A binder to this site on the ATP-PPase domain of Tropheryma whipplei GMP synthase faced a problem of mixed chemistry. It had to cover a long stretch of aliphatic and aromatic side chains while accommodating the charges and backbone polar groups around them. All structures and binding effects described here were computed, and would need to be confirmed by experiment.

Target sequence: WDPEQTICGTVDSIRKTVGCKRVLCALSGGVDSVVAATLTHRAIGDRLRCVFVDHGLLRLNEREQVEEYCSSLGLNVSTYDASDCFLSALSGIRDSEQKRKVIGREFIACFSKLQERFDIKPHFLLQGTLYPDLVESGATPGGATIKSHHNVGGLSDNLGFELLEPLKYLFKDEVRKIGLQLGIPKHIVHR

Starting minibinder, 65 residues in three helices: GSSRRYRAIFMLIFFQAFLQAMEKLAELTGDKEFAKEIAEEMLEEVSEESGISKKYLRAVMKEYF

Co-folded model of the target and the binder:
Amino acid sequence: WDPEQTICGTVDSIRKTVGCKRVLCALSGGVDSVVAATLTHRAIGDRLRCVFVDHGLLRLNEREQVEEYCSSLGLNVSTYDASDCFLSALSGIRDSEQKRKVIGREFIACFSKLQERFDIKPHFLLQGTLYPDLVESGATPGGATIKSHHNVGGLSDNLGFELLEPLKYLFKDEVRKIGLQLGIPKHIVHR
Amino acid sequence: GSSRRYRAIFMLIFFQAFLQAMEKLAELTGDKEFAKEIAEEMLEEVSEESGISKKYLRAVMKEYF
């Protein structure tokens, strides 16, 4: 198995799938989302926009580390500080059954204000999802068949938007090897 | 319309950020089942407000729990 061949094949597949459309990615700071975003950026450049939502529970300096790392890869990242929203919604939640029952509505209300700040109208949502159950059969290692299975089992049929899932037929170890080849720091790759 | 599509995309993004927060909560409290209960309540509301199927949202949630 050759990570460079997989990288090139995946980049070509993304480019063909997306064409001239726009892609949005939510970065989690984990290796999967960063690898997916990096490969997609190689394929389509600034037509990829990334959003990092800071929920307020990150470790010290973790937000700055994510921002700096992503900048070093050339990713276009917008960070949204949602810590007040999350802290308000979670306050007292262990001690109040009523608060647990309404947390969704409170979060949705806070979220609606945020949606108006984004200036991109994406056609695709990029997901760094892996589907290990499909890969255990050995059906599609090596990236060449990624496109044919990006809408697995009809899970995405009624979404109203299109998914881009370039990693879904890779093993986690393959994603980590790609991450290292792409220059992702070792401690992020093995997190 | 197209506004509905963008709303669904952004709601999924925030649902995923919420799941990341619940994963941290489970680590801090040692109570994974409590975090899952809260995530399930959020899943129901996100599905209702976005039109995204619960089946898909549960598949997304499985990556965190």
């Amino acid at each position: 198995w050759d990570p460079e061949q997989t990288i090139c094949g995946t980049v070509d597949s993304i480019r063909k799938t997306v064409g001239c459309k726009r892609v949005l990615c939510a970065l989690s700071g984990g290796v999967d989302s960063v690898v997916a975003a990096t490969l997609t950026h190689r394929a389509i450049g600034d037509r990829l926009r990334c959003v990092f939502v800071d929920h307020g529970l990150l470790r010290l300096n973790e937000r700055e580390q994510v921002e700096e790392y992503c900048s070093s890869l050339g990713l276009n990242v917008s960070t949204y500080d949602a810590s007040d929203c999350f802290l308000s919604a979670l306050s007292g939640i262990r001690d109040s059954e009523q608060k647990r029952k309404v947390i969704g509505r409170e979060f949705i209300a806070c979220f609606s204000k945020l949606q108006e700040r984004f200036d991109i109208k994406p056609h695709f949502l990029l997901q760094g999802t892996l589907y290990p159950d499909l890969v255990e059969s050995g059906a599609t290692p090596g990236g060449a068949t990624i496109k044919s299975h990006h809408n697995v089992g009809g899970l995405s049929d009624n979404l109203g938007f299109e998914l881009l899932e370039p990693l879904k037929y890779l093993f986690k170890d393959e994603v980590r090897k790609i991450g290292l080849q792409l220059g992702i720091p070792k401690h992020i790759v093995h997190r | 319309g197209s506004s509905r599509r963008y709303r669904a995309i952004f709601m999924l993004i925030f649902f995923q950020a919420f799941l990341q927060a619940m994963e941290k909560l489970a680590e801090l409290t040692g109570d994974k089942e409590f975090a899952k209960e809260i995530a399930e309540e959020m899943l129901e509301e996100v599905s209702e407000e976005s039109g995204i199927s619960k089946k898909y949202l549960r598949a997304v949630m499985k990556e965190y729990f």

Each candidate was made from the incumbent, the best design so far, and compared with it. Target residues are labelled as such; all others belong to the binder.

## Candidate 1

A8F, in helix 1, was expected to hurt slightly. Alanine had touched only target F161, whereas the ring also reached target V152, L155 and L159. Nearby, F10 lost its packing against target L24 and F111, which may have outweighed that gain. The starting design remained the incumbent.

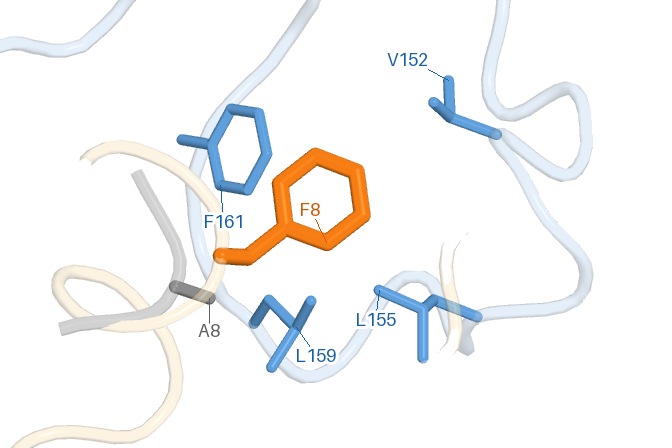
A8F beside target V152, L155, L159 and F161, with the old side chain gray, the new one orange and target residues blue. The close-ups each come from a single predicted structure, whose polar contacts are dashed; some don't hold up in repeat predictions, and the text doesn't count them.

## Candidate 2

F14I left predicted affinity about level and was not kept. The helix 1 ring had lain among target V53, F107, F111, L114 and F118, of which isoleucine retained only F107. New contacts from F10 and I13 to the vacated residues may have compensated.

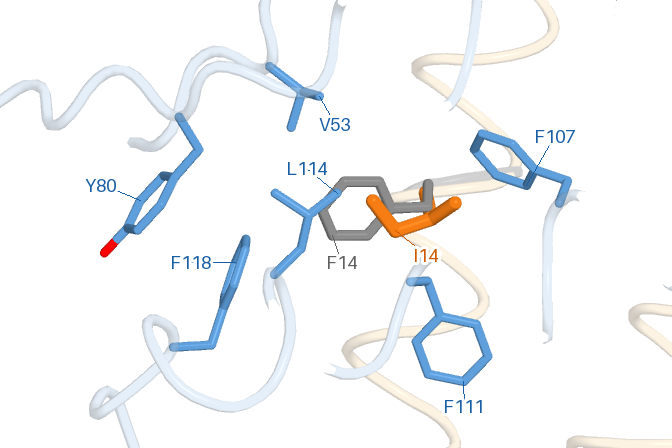
F14I among target V53, F107, F111, L114 and F118.

## Candidate 3

With I13F, A21W, K24W and E45T, computed binding went down, and the incumbent stood. F13 and W21 reached more hydrophobic residues than their predecessors, but F10, Q20 and M22 each lost a partner. Three new rings may have crowded helix 1, although no single substitution could be blamed.

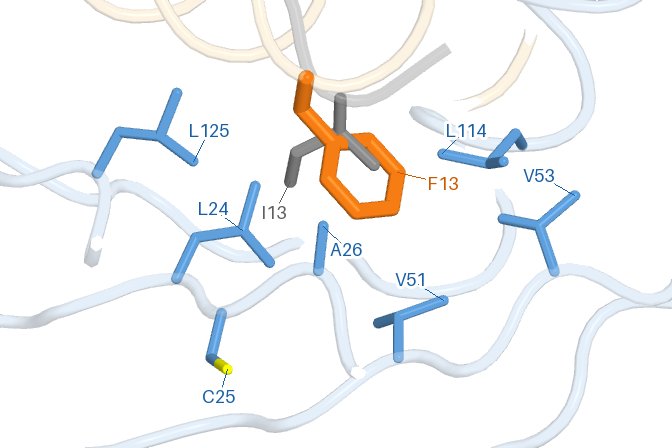
I13F near target L24, A26, V51, V53, L114 and L125.

## Candidate 4

Y6A, F10I, F34Y and E63Q were together predicted to be tolerated, without a gain to carry forward. I10 still met target F111 and F118, suggesting that this packing did not require a ring. Y34 gained a hydrogen bond to the backbone of target I93, while position 63 lost one to target T129.

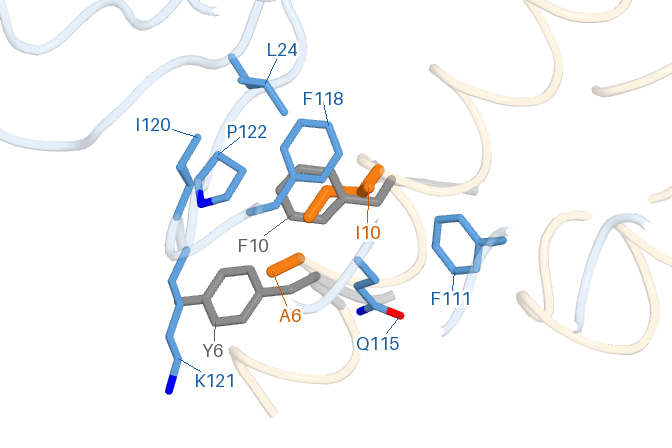
F10I and Y6A near target F111, F118, K121 and P122.

## Candidate 5

R7Q with A17F made little difference to computed binding, and neither was kept. F17 extended the reach of helix 1 from target V53 to target A26, V51 and F52, while Q7 only grazed target Q115. Packing lost by F10, M11 and F14 possibly cancelled the extra burial.

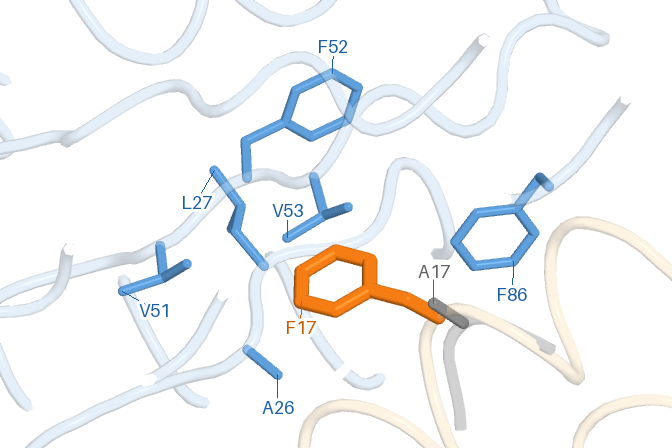
A17F beside target A26, V51, F52 and V53.

## Candidate 6

Predicted affinity held steady under Q16M, A21M, F34Y and E63Q, leaving the incumbent in place. M21 added contacts with target L57, L87 and L90. Against that, positions 16 and 63 gave up hydrogen bonds to target Q127 and T129, and Y34 barely reached the surface, so gains and losses may have balanced.

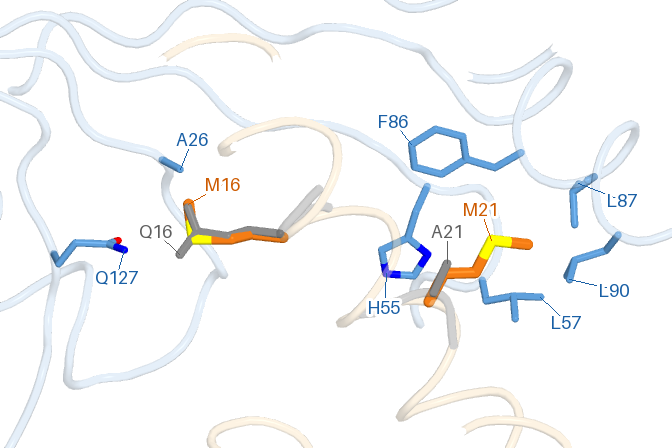
A21M and Q16M with target H55, L57, F86, L87, L90 and Q127.

## Candidate 7

The combination of I13V, Q20E, A21M and F34Y was predicted to be neutral and was set aside. Methionine again spread across the hydrophobic patch around target F86. The shorter V13 kept only target A26, however, and Y34 only target I93, while D31 lost its salt bridge to target R94.

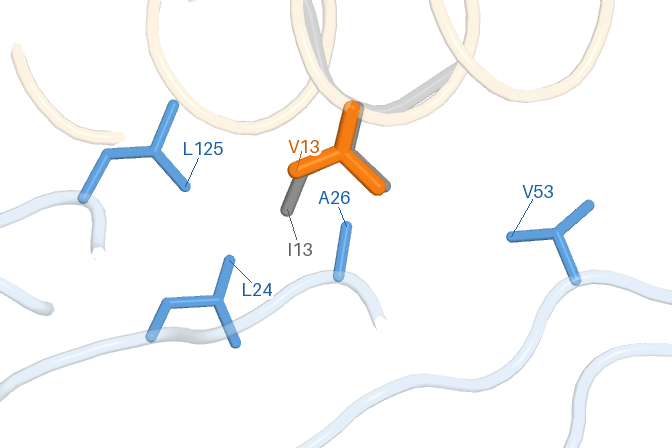
I13V near target L24, A26, V53 and L125.

## Candidate 8

Y6E, F14V, I38S and E63L left computed binding roughly unchanged, so the incumbent stayed. The binder shifted, with V14 against target F107, I108 and F111, and S38 on helix 2 nearly out of contact. The contacts did not explain why so much trimming cost so little.

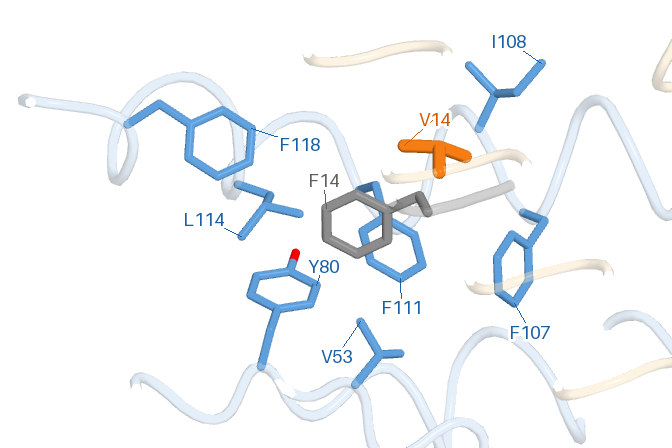
F14V among target V53, F107, I108, F111 and F118.

## Candidate 9

F10Y was predicted to stabilize the complex, and it entered the incumbent. The helix 1 ring kept its place against target L24, F111 and F118, and the residue now formed a hydrogen bond to the backbone of target I120. The added hydroxyl probably satisfied a polar group in this loop while preserving most of the hydrophobic packing.

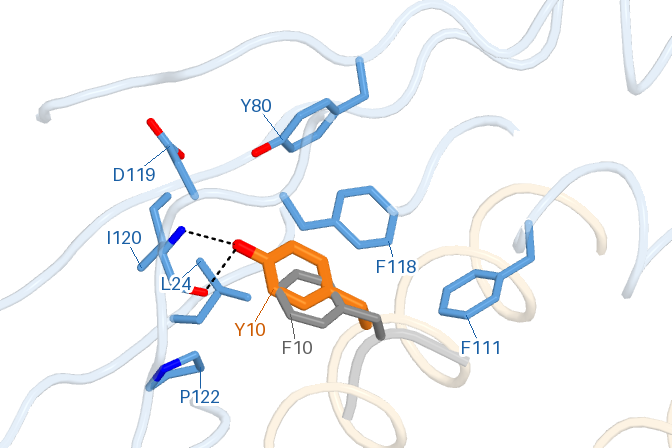
F10Y beside target L24, F111, F118 and I120.

## Candidate 10

With L12F and I13V, predicted affinity rose, and both were carried forward. F12 covered target L125 and F161 as leucine had, V13 withdrew to target A26 alone, and I9 gained target L24, H123 and F124. Pairing a larger side chain with a smaller neighbour may have seated helix 1 better, though neither was tested alone.

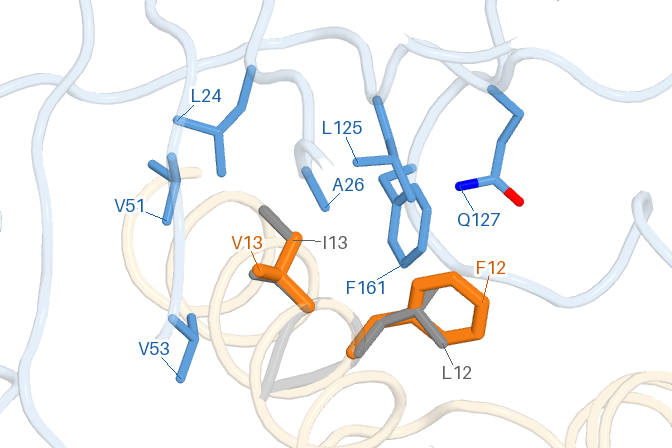
L12F and I13V near target L24, A26, V51, L125 and F161.

## Candidate 11

I38V in helix 2 and K55E in helix 3 were jointly expected to help, and both were retained. Their partners did not change: target I93, R100 and I103 for position 38, and target L155 for position 55. The contacts therefore left the gain unexplained.

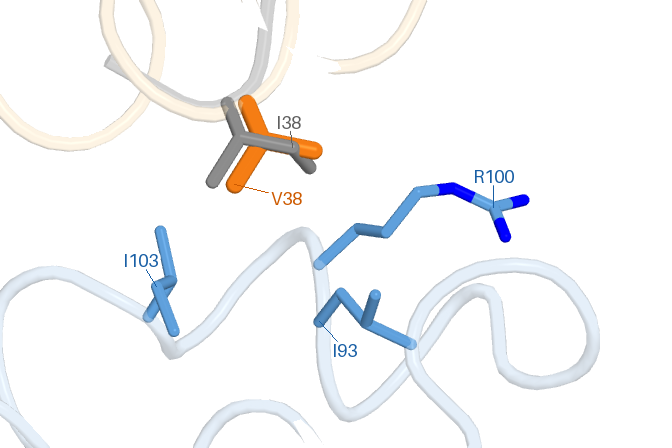
I38V against target I93, R100 and I103.

## Candidate 12

F14V, M22R, E45W and Y56A were predicted to be severely damaging and were discarded. The binder moved, R22 lost methionine's contact with target L90, and A56 left target L134, L155 and L159. W45 joined V14 on target F107 and F111. Since F14V had been tolerated in candidate 8, the other substitutions or their combination seemed the likelier cause.

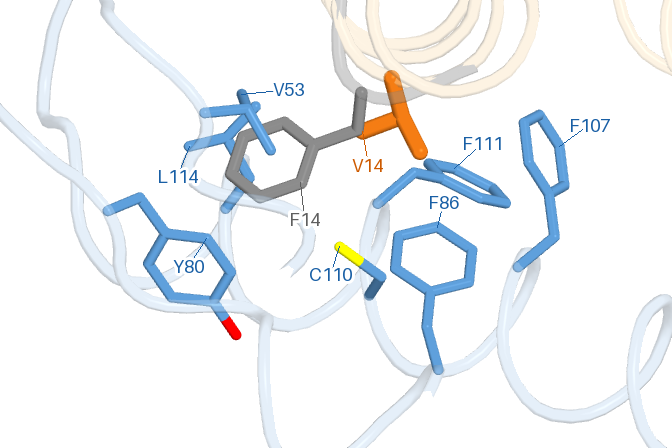
F14V near target V53, F107, C110, F111 and L114.

## Candidate 13

I9T with V60W hardly altered predicted affinity, and the pair was not adopted. Threonine, branched like isoleucine, preserved packing with target L24, P122, L125 and F161, which may explain the tolerance. On helix 3, position 60 exchanged target Y131 for target Q127 and P132.

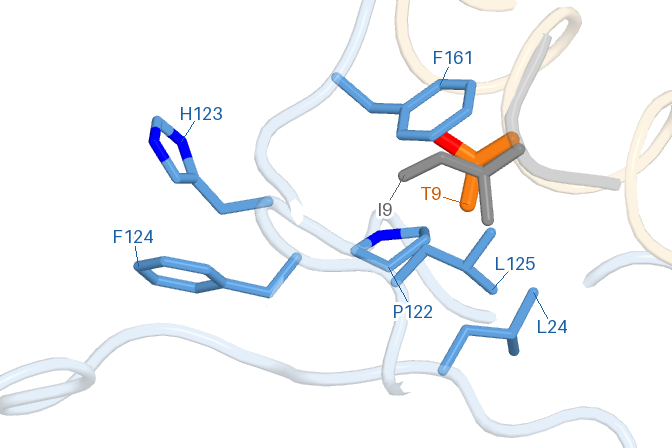
I9T among target L24, P122, F124, L125 and F161.

## Candidate 14

Y6A, Y10I, Y56F and E63Q were predicted to destabilize the complex, so the incumbent remained. I10 lost the hydrogen bond to target I120, along with packing against target L24 and P122. F56 found new partners, including target L130 and Y131, and Q63 bonded to the latter's backbone. Given candidate 9, the missing tyrosine at position 10 was a plausible cause, though not an isolated one.

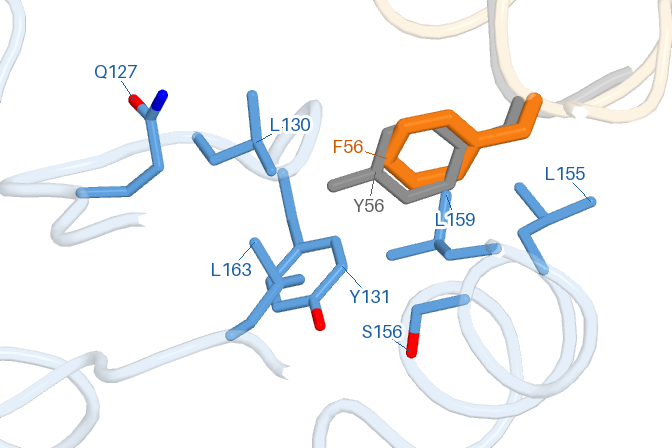
Y56F near target L130, Y131, L155, S156 and L159.

## Candidate 15

Under F18S and E41N, predicted affinity fell, and neither was kept. The helix 1 ring had spanned target F86, L90, I103 and F107, whereas serine reached only the first and last. Exposing this hydrophobic surface probably cost more than N41 recovered by bonding to the backbone of target R100.

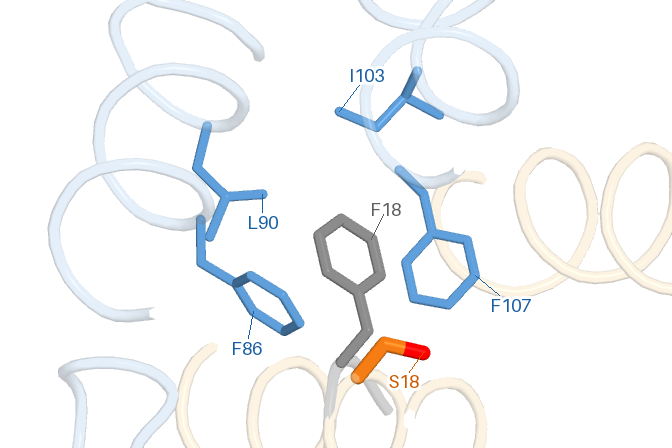
F18S among target F86, L90, I103 and F107.

## Candidate 16

With Y6A, A21M, K24R and M42T, computed binding went up, and all four joined the incumbent. M21 reached beyond target H55 to target L57, F86, L87 and L90. R24 lay against target R59 despite their like charges, perhaps eased by a new salt bridge from E27 to that arginine. A6 kept its partners, and T42 lost target I103. Because A21M had appeared in two neutral candidates, any benefit from it apparently depended on the accompanying substitutions.

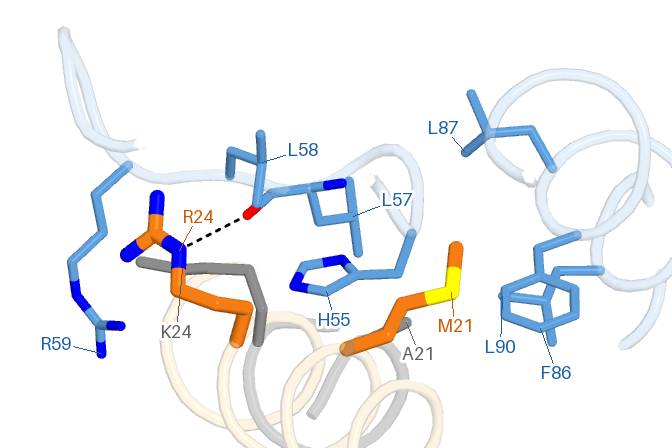
A21M and K24R beside target H55, L57, R59, F86, L87 and L90.

## Candidate 17

R7D, Y10I, F12N and Q16M, all in helix 1, were expected to hurt and were dropped. Hydrogen bonds from position 10 to target I120 and from position 16 to target Y131 disappeared. D7 no longer touched target F111, and N12 set a polar amide against target L125. Any of these could have contributed.

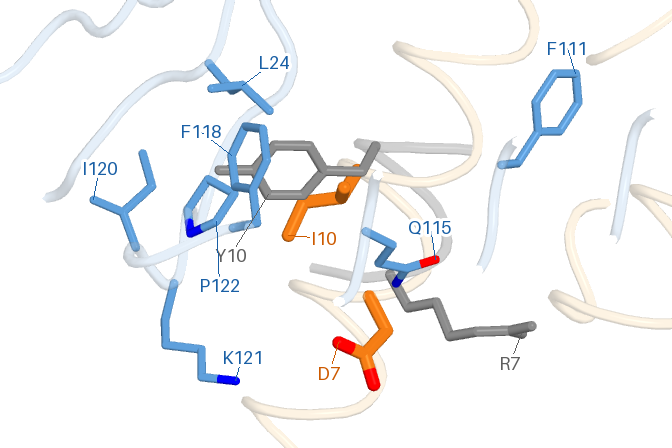
Y10I and R7D near target F111, Q115, F118, I120 and P122.

## Candidate 18

A6V and M11L were predicted to be tolerated but brought no advantage, and the incumbent stood. V6 kept target K121 and P122, while L11 kept target I108 and F111 and added target F107. These conservative exchanges seemed to preserve the nonpolar face of helix 1.

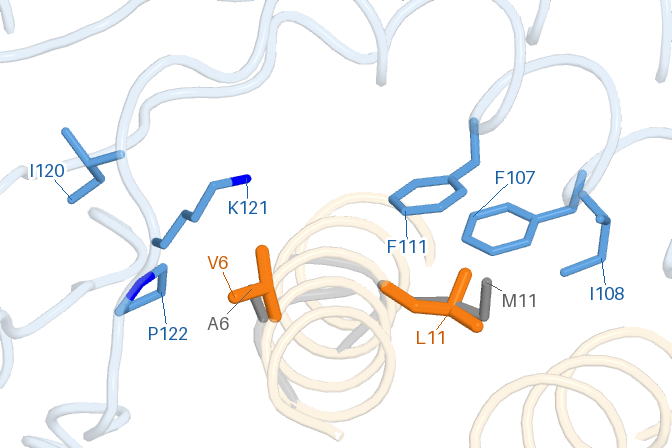
M11L and A6V with target F107, I108, F111, K121 and P122.

## The resulting design

Candidate 16 was the best overall, with predicted binding far above that of the start. It carried Y6A, F10Y, L12F, I13V, A21M, K24R, I38V, M42T and K55E.

Final sequence: GSSRRARAIYMFVFFQAFLQMMERLAELTGDKEFAKEVAEETLEEVSEESGISKEYLRAVMKEYF

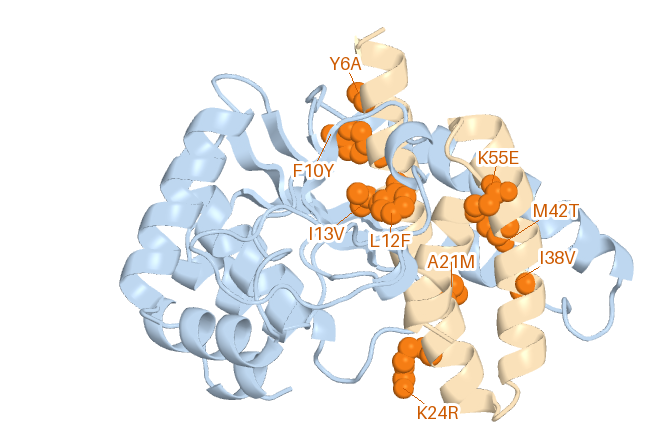
The final complex, with the target pale blue, the binder pale orange and side chains that differ from the start as orange spheres.

## What the predictions favored

Helix 1 carried most of the confidently modelled interface, with helix 2 along target I93 to I108 and helix 3 near target Y131 and L155. The clearest preference was for tyrosine at position 10, which combined aromatic packing with a hydrogen bond to the target backbone. Grouped substitutions suggested a large hydrophobic residue at 18, phenylalanine at 12 beside a compact valine at 13, and flexible methionine at 21. V38 and E55 were favored as a pair, while positions 6 and 14 accepted smaller side chains.

The predictions disfavored combinations that removed Y10, placed polar residues at 12, 18 or 22, or cut Y56 to alanine. Added bulk was no reliable remedy: rings at 8, or at 13, 21 and 24 together, touched more of the target yet lowered predicted affinity.